Interviewer: A valine in a loop, with arginines close by on either side, stands out at this site on the DUF7124 domain-containing protein from Halococcus salifodinae. The target sequence is: MTLAVDLAALHRLQNPRAVVVDTRQWAQHVGIVAKDSDAAVGFTTRHVIRRDFPRNSCDRKTALKNAHSRFKTDRHVYVGVEDSRILAEGSEWEFLYVETAAEMAGWLLGDDTCDDRTLRARLRKLF

The starting binder, an 81-residue minibinder, is: NNEYIKEAYDALYVYNKALEKAPDYDLDEEAKDWDVIVKLYEQLMAAAEAGDEKQMKIFQKKLTKSIREATAKVEAWRASQ

Here is the predicted structure of the unmutated complex.
Amino acid sequence: MTLAVDLAALHRLQNPRAVVVDTRQWAQHVGIVAKDSDAAVGFTTRHVIRRDFPRNSCDRKTALKNAHSRFKTDRHVYVGVEDSRILAEGSEWEFLYVETAAEMAGWLLGDDTCDDRTLRARLRKLF
Amino acid sequence: NNEYIKEAYDALYVYNKALEKAPDYDLDEEAKDWDVIVKLYEQLMAAAEAGDEKQMKIFQKKLTKSIREATAKVEAWRASQ
């Protein structure tokens, strides 16, 4: 599976580094896409996050298209917010709201506490 | 103390910018360099949690050096293309 996470979605998570580390247990490729490419560089620096794509400064639509072309996995999943959904329409990307993904995976959206071991099993069923 | 990690964060930003300018850099090679960086980062965080100032200084220096070496690899690769 190839997973793209919108930067706006990562901002909604209490511990985005732990979330990205968790996703690498079941996603072969993990990318972070953003309206502002420089903001994504700052965020991945602050949180010490490796991302597989985009590999250059580009808009989110271009990043998703290039990643789909480059990473030939069985599924392409895009986790985002309301303004992200349009970018997955008519494409090979399956869209998921970050609130739904967090609820299913046990990712913390603020003052929420969860048992990550139990919720990791739920996440595997969805991704 | 944030002073121990500020230099490493500055270096990591430069590394991430260098990667953005080298889109064809080998993902497997990048992952190997990131594994070293992440391991040292985790050791620094563990030393900070323990309040071990001697280990914090050791791991901060190793982390910053590792990031700068990874950056130099990317830049040398890019220059050779």

How do they meet?

Designer: All the structures and binding effects here are computed, not measured in a laboratory. That valine, the target's V48, sits against the binder's L12, W34 and Y41. The binder's first helix lies along the target's V41 and T45, while the following loop and second helix reach the target's R50 and R55.

Interviewer: Take E3A, in the first helix, where E3 makes no lasting target contact. Is the mutant predicted to bind more strongly or more weakly than the start?

Designer: Neither, about on par. Alanine makes no contact either, so the start remains the current lead.

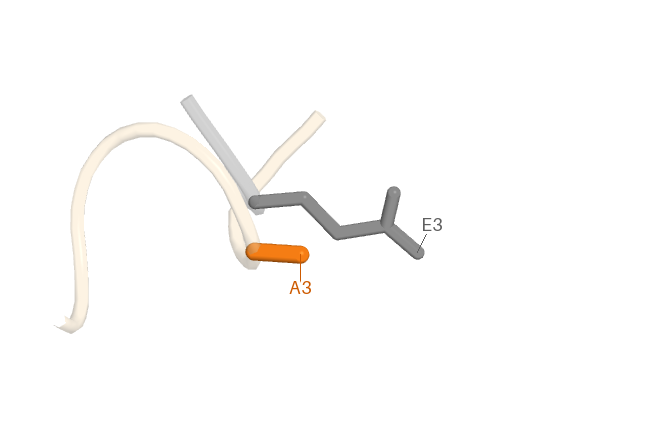
E3A has no target residue near enough to draw; close-ups show old side chains in gray, new ones in orange and target residues in blue. Only one of the repeated predictions is pictured each time, with dashes for its possible hydrogen bonds; the description keeps to bonds found in a majority of the models.

Interviewer: In L19D+L27Y+W34Q, L19 grazes the target's R55, L27 rests on its D52, R55 and F71, and W34 covers its V48, I49 and R50. Does the modelled binder become less sticky?

Designer: Yes, far less, and it cannot be placed reliably. Losing tryptophan's broad nonpolar face is a plausible cause, but the mutations aren't separated.

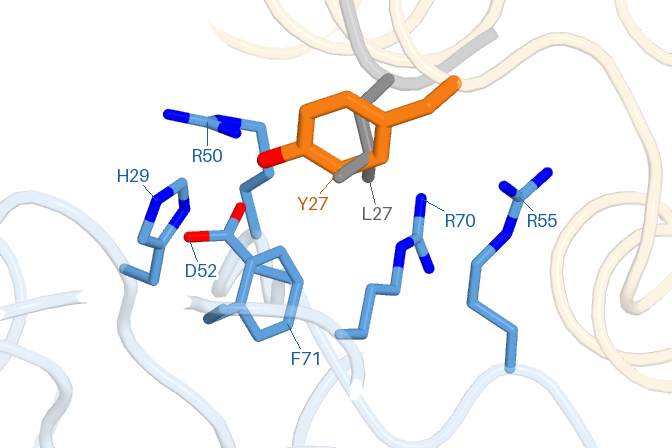
L27Y is shown with target residues including D52, R55 and F71.

Interviewer: Y9L+L12H+Y41I changes Y9, which brushes the target's T45, R46 and V48, along with L12, against T45 and V48, and Y41, against V48. Does it strengthen or weaken the predicted complex?

Designer: It weakens it greatly, again leaving no dependable pose. Together they probably disrupt the nonpolar cover around V48.

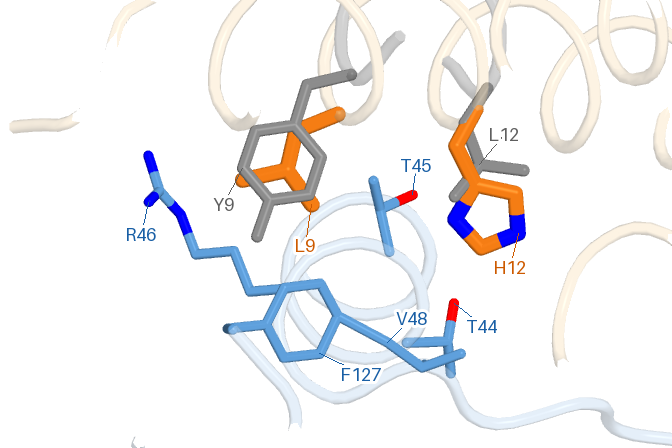
Y9L and L12H are shown near the target's T45, R46 and V48.

Interviewer: What about N16Y+E20Y+A31Y? N16 hydrogen-bonds to the target's T45, E20 bonds to its S37 beside D38, N56 and S57, and A31 skims its R50. Is predicted binding stronger or weaker?

Designer: Much weaker. Y16 hydrogen-bonds to the target's I49 backbone and Y20 to its R51, while Y31 adds little. But the binder's P23 and Y25 lose their backbone bonds to R55, so the bulky rings may displace that loop.

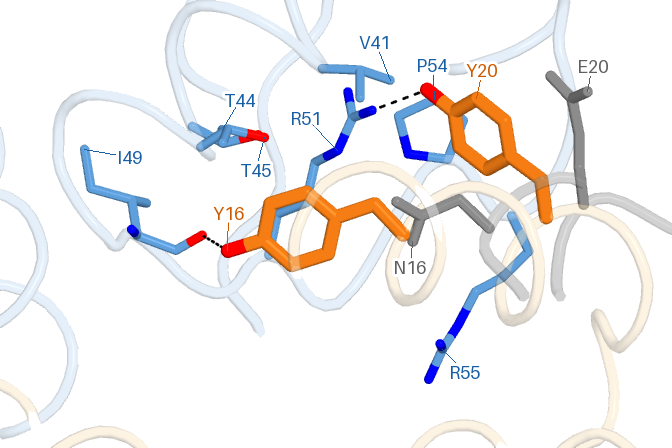
E20Y and N16Y are shown with target residues including V41, T45, I49 and R51.

Interviewer: K17 forms a salt bridge with the target's D38 and leans on its V41. Is K17H expected to be less sticky?

Designer: Yes. Histidine keeps the V41 contact but loses the bridge, likely because it is shorter and mostly uncharged.

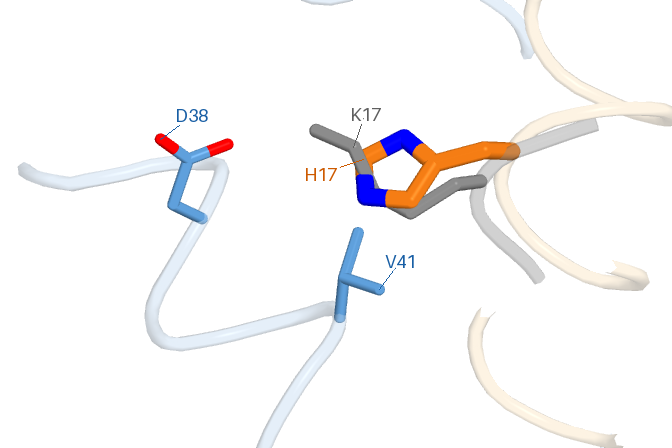
K17H is shown with the target's D38 and V41.

Interviewer: In E30H+E42D+L63Y, second-helix E30 and E42 pair with the target's R55 and R17 respectively, and third-helix L63 has no steady contact. What happens to the modelled complex?

Designer: It strengthens, and this becomes the current lead. H30 lies against the target's R50, as A31 now does, D42 keeps the R17 bridge, and Y63 stays clear of the target. A ring suits arginine's flat face, but no single mutation can take the credit.

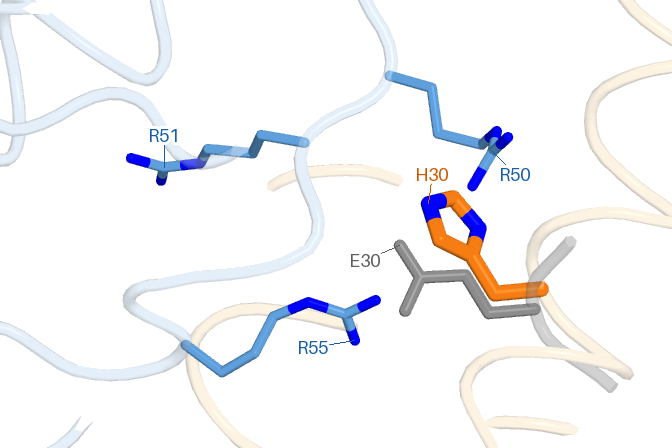
E30H is shown with the target's R50, R51 and R55.

Interviewer: D42Q removes the charge paired with the target's R17. Is it a stronger or weaker binder in the prediction?

Designer: About level, so the lead keeps D42. Glutamine hardly reaches R17, but the pose shifts, bringing the binder's V38 onto R17 and its I5 onto the target's L123 and R124. Those contacts may compensate.

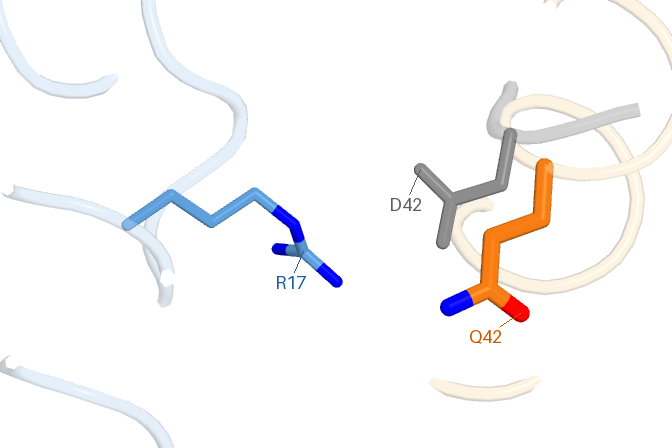
D42Q is shown with the target's R17, the old binder overlaid on the new pose.

Interviewer: H30 rests on the target's R50. Does H30Y reduce predicted stickiness?

Designer: No, it is about equally sticky, and H30 stays. Tyrosine keeps that contact and adds a hydrogen bond to the target's R51 backbone. Either ring seems to serve.

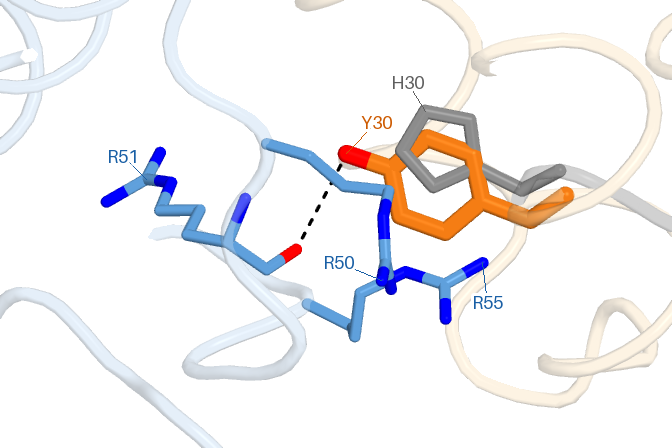
H30Y is shown with the target's R50, R51 and R55.

Interviewer: Consider L12V+E20K+Y25R. L12 touches the target's T45 and V48, E20 meets its N56 near the like-charged D38, and Y25 just reaches its R55. Is the computed complex strengthened or weakened?

Designer: Greatly weakened, although K20 bridges to D38 and R25 makes a backbone bond to R55. V12 no longer reaches V48, and the binder's P23 loses a backbone bond to the target's R70. Either loss could matter, as could placing R25 among the target's arginines.

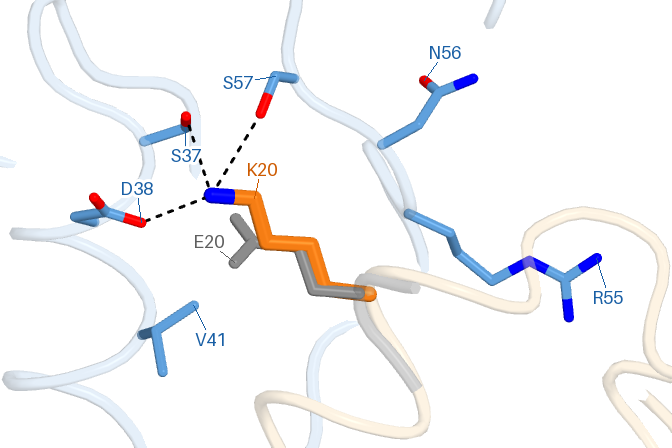
E20K is shown with target residues including S37, D38 and S57, the old binder overlaid on the new pose.

Interviewer: L12S+Y25F+D42S changes the same leucine and tyrosine, plus the aspartate paired with the target's R17. Is predicted binding stronger or weaker?

Designer: Weaker. F25 makes a backbone bond to the target's R55, but S12 only grazes T45 and S42 loses R17. Since D42Q was tolerated, I suspect the missing leucine, without proof.

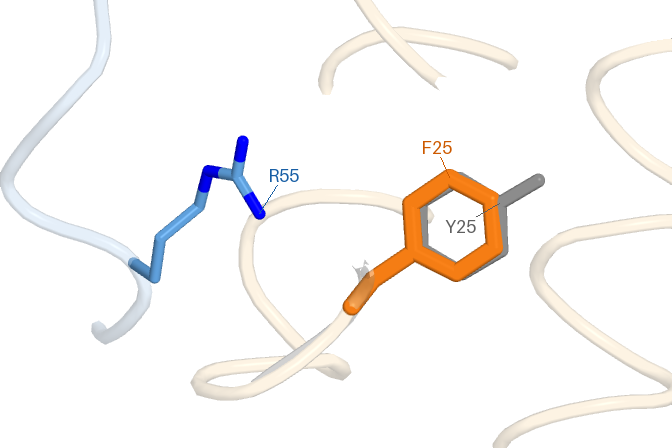
Y25F is shown with the target's R55.

Interviewer: In Y13W+W34S+Y41R, Y13 lies on the target's V41 and T45, while W34 and Y41 both meet its V48. Does the binder lose stickiness in the model?

Designer: Yes, a great deal, and no reliable pose emerges. Serine and arginine are probably poor partners for V48, though W13 could contribute too.

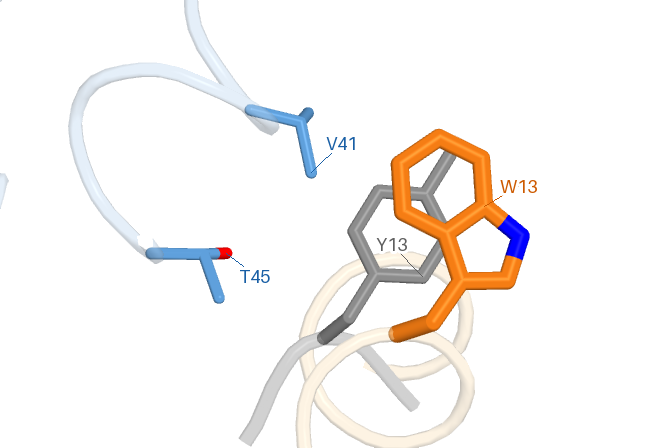
Y13W is shown with the target's V41 and T45, the mutant overlaid on the earlier pose.

Interviewer: For Y9Q+P23Y+A31K, Y9 now contacts the target's T45 and R46, P23 its R55 and R70, and A31 its R50. Does this strengthen or weaken the predicted complex?

Designer: It does neither, so the lead stands. Q9 hydrogen-bonds to the T45 backbone, Y23 keeps proline's contacts and adds the target's N56, and K31 still meets R50. These positions seem accommodating.

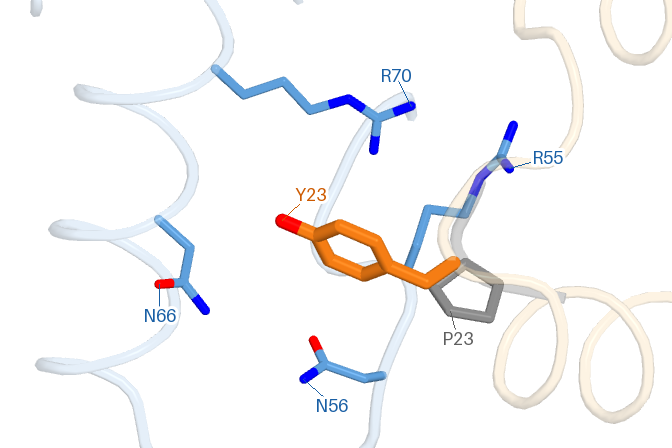
P23Y is shown with the target's R55, N56, N66 and R70.

Interviewer: K17Q+E20K+D24H alters K17, paired with the target's D38, E20, close to that same acid, and D24, which brushes the target's R70. Is it a stronger or weaker binder, as modelled?

Designer: Roughly equal, and it isn't kept. Q17 loses the D38 bridge, K20 supplies one, and H24 still only brushes R70. Alongside K17H, this suggests D38 favors a positive partner from either position.

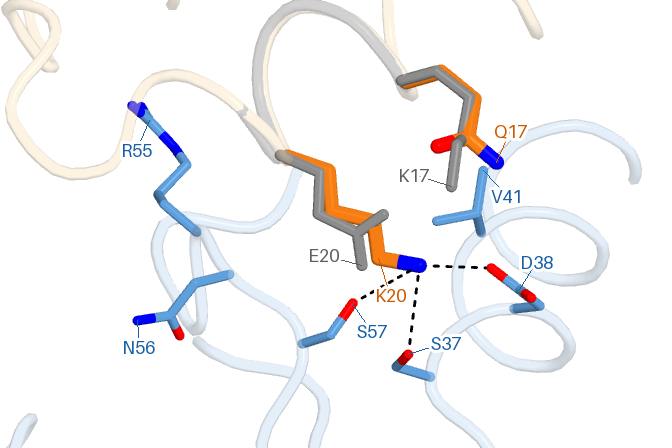
E20K and K17Q are shown with target residues including S37, D38 and V41, the old binder overlaid on the new pose.

Interviewer: Y9K replaces the ring lying on the target's T45 and R46. Is the mutant predicted to be less sticky?

Designer: No, stickier, and it becomes the current lead. K9 lies along R46 and hydrogen-bonds to its backbone, and the binder's H30 gains a bond to the target's R55. Lysine's long, flexible chain may suit reaching a backbone carbonyl where the target's helix ends.

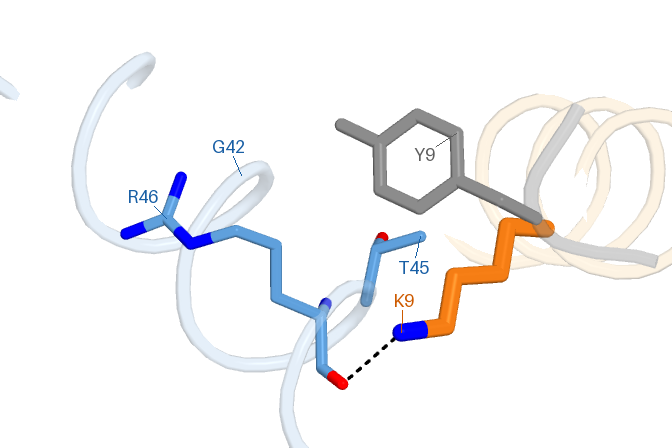
Y9K is shown with the target's G42, T45 and R46.

Interviewer: N1, at the binder's tip, has no steady target contact. Does N1Q strengthen or weaken the computed complex?

Designer: It weakens it. Q1 makes no contact either, and H30's bond to the target's R55 disappears. The contacts don't explain that distant effect.

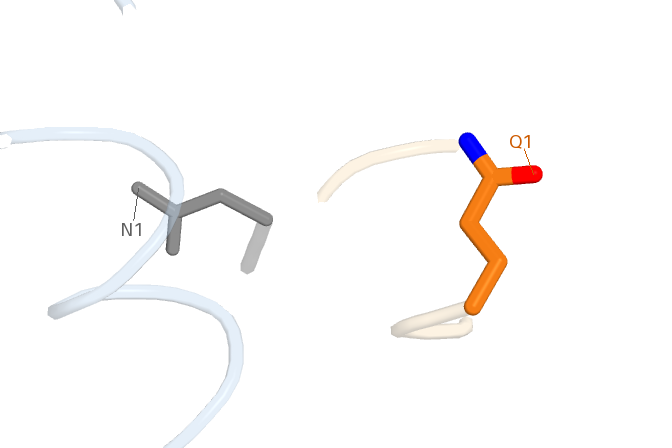
N1Q is shown with the old binder overlaid on the new pose and no target residue near enough to draw.

Interviewer: In D24N+V38A+A48V, the binder's D24 skims the target's R70, its V38 skims the target's R17 and V48, and its A48 makes no lasting contact. Is predicted binding stronger or weaker?

Designer: Weaker, with a different pose. None of the new residues holds a target contact. Altered packing within the binder is possible, but the cause is unclear.

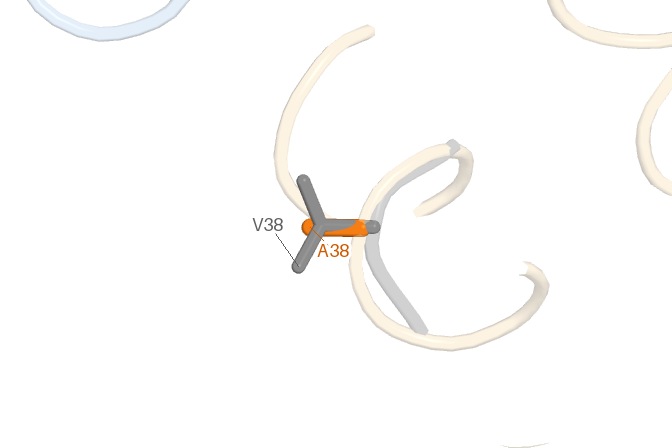
V38A is shown with the old binder overlaid on the new pose and no target residue near enough to draw.

Interviewer: Which design comes out best?

Designer: The one carrying Y9K+E30H+E42D+L63Y, predicted to bind better than the start, with a confidently modelled interface. Its sequence is: NNEYIKEAKDALYVYNKALEKAPDYDLDEHAKDWDVIVKLYDQLMAAAEAGDEKQMKIFQKKYTKSIREATAKVEAWRASQ

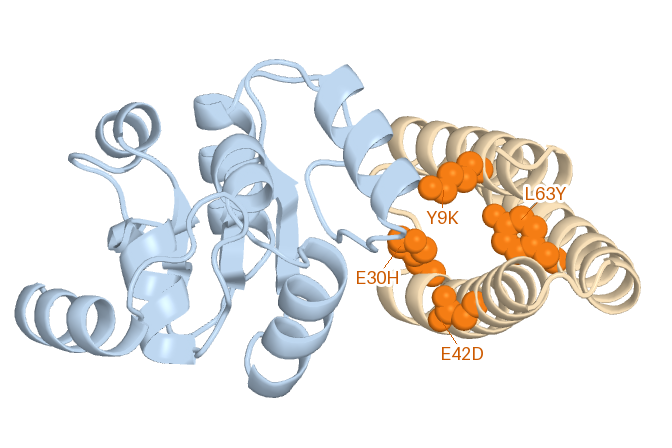
The final complex shows the target in pale blue, the binder in pale orange and the side chains changed from the start as orange spheres.

Interviewer: What does this target want from a binder?

Designer: The predictions favor large hydrophobic side chains around the target's V48, supplied by the binder's L12, W34 and Y41. Every mutant replacing one of them fares worse, though always alongside other mutations. They also favor lysine at binder position 9 for the target's R46 backbone, and lysine at 17, or perhaps 20, for its D38. Histidine or tyrosine at 30 suits the target's R50, while the acid at 42 facing its R17 appears replaceable.

The best design also keeps Y13 on the target's V41, N16 bonded to its T45, L27 against its F71, and loop backbone bonds to its R55 and R70. The predictions argue against small or polar replacements around V48, against leaving D38 unpaired, and against combining bulky rings at binder positions 16, 20 and 31.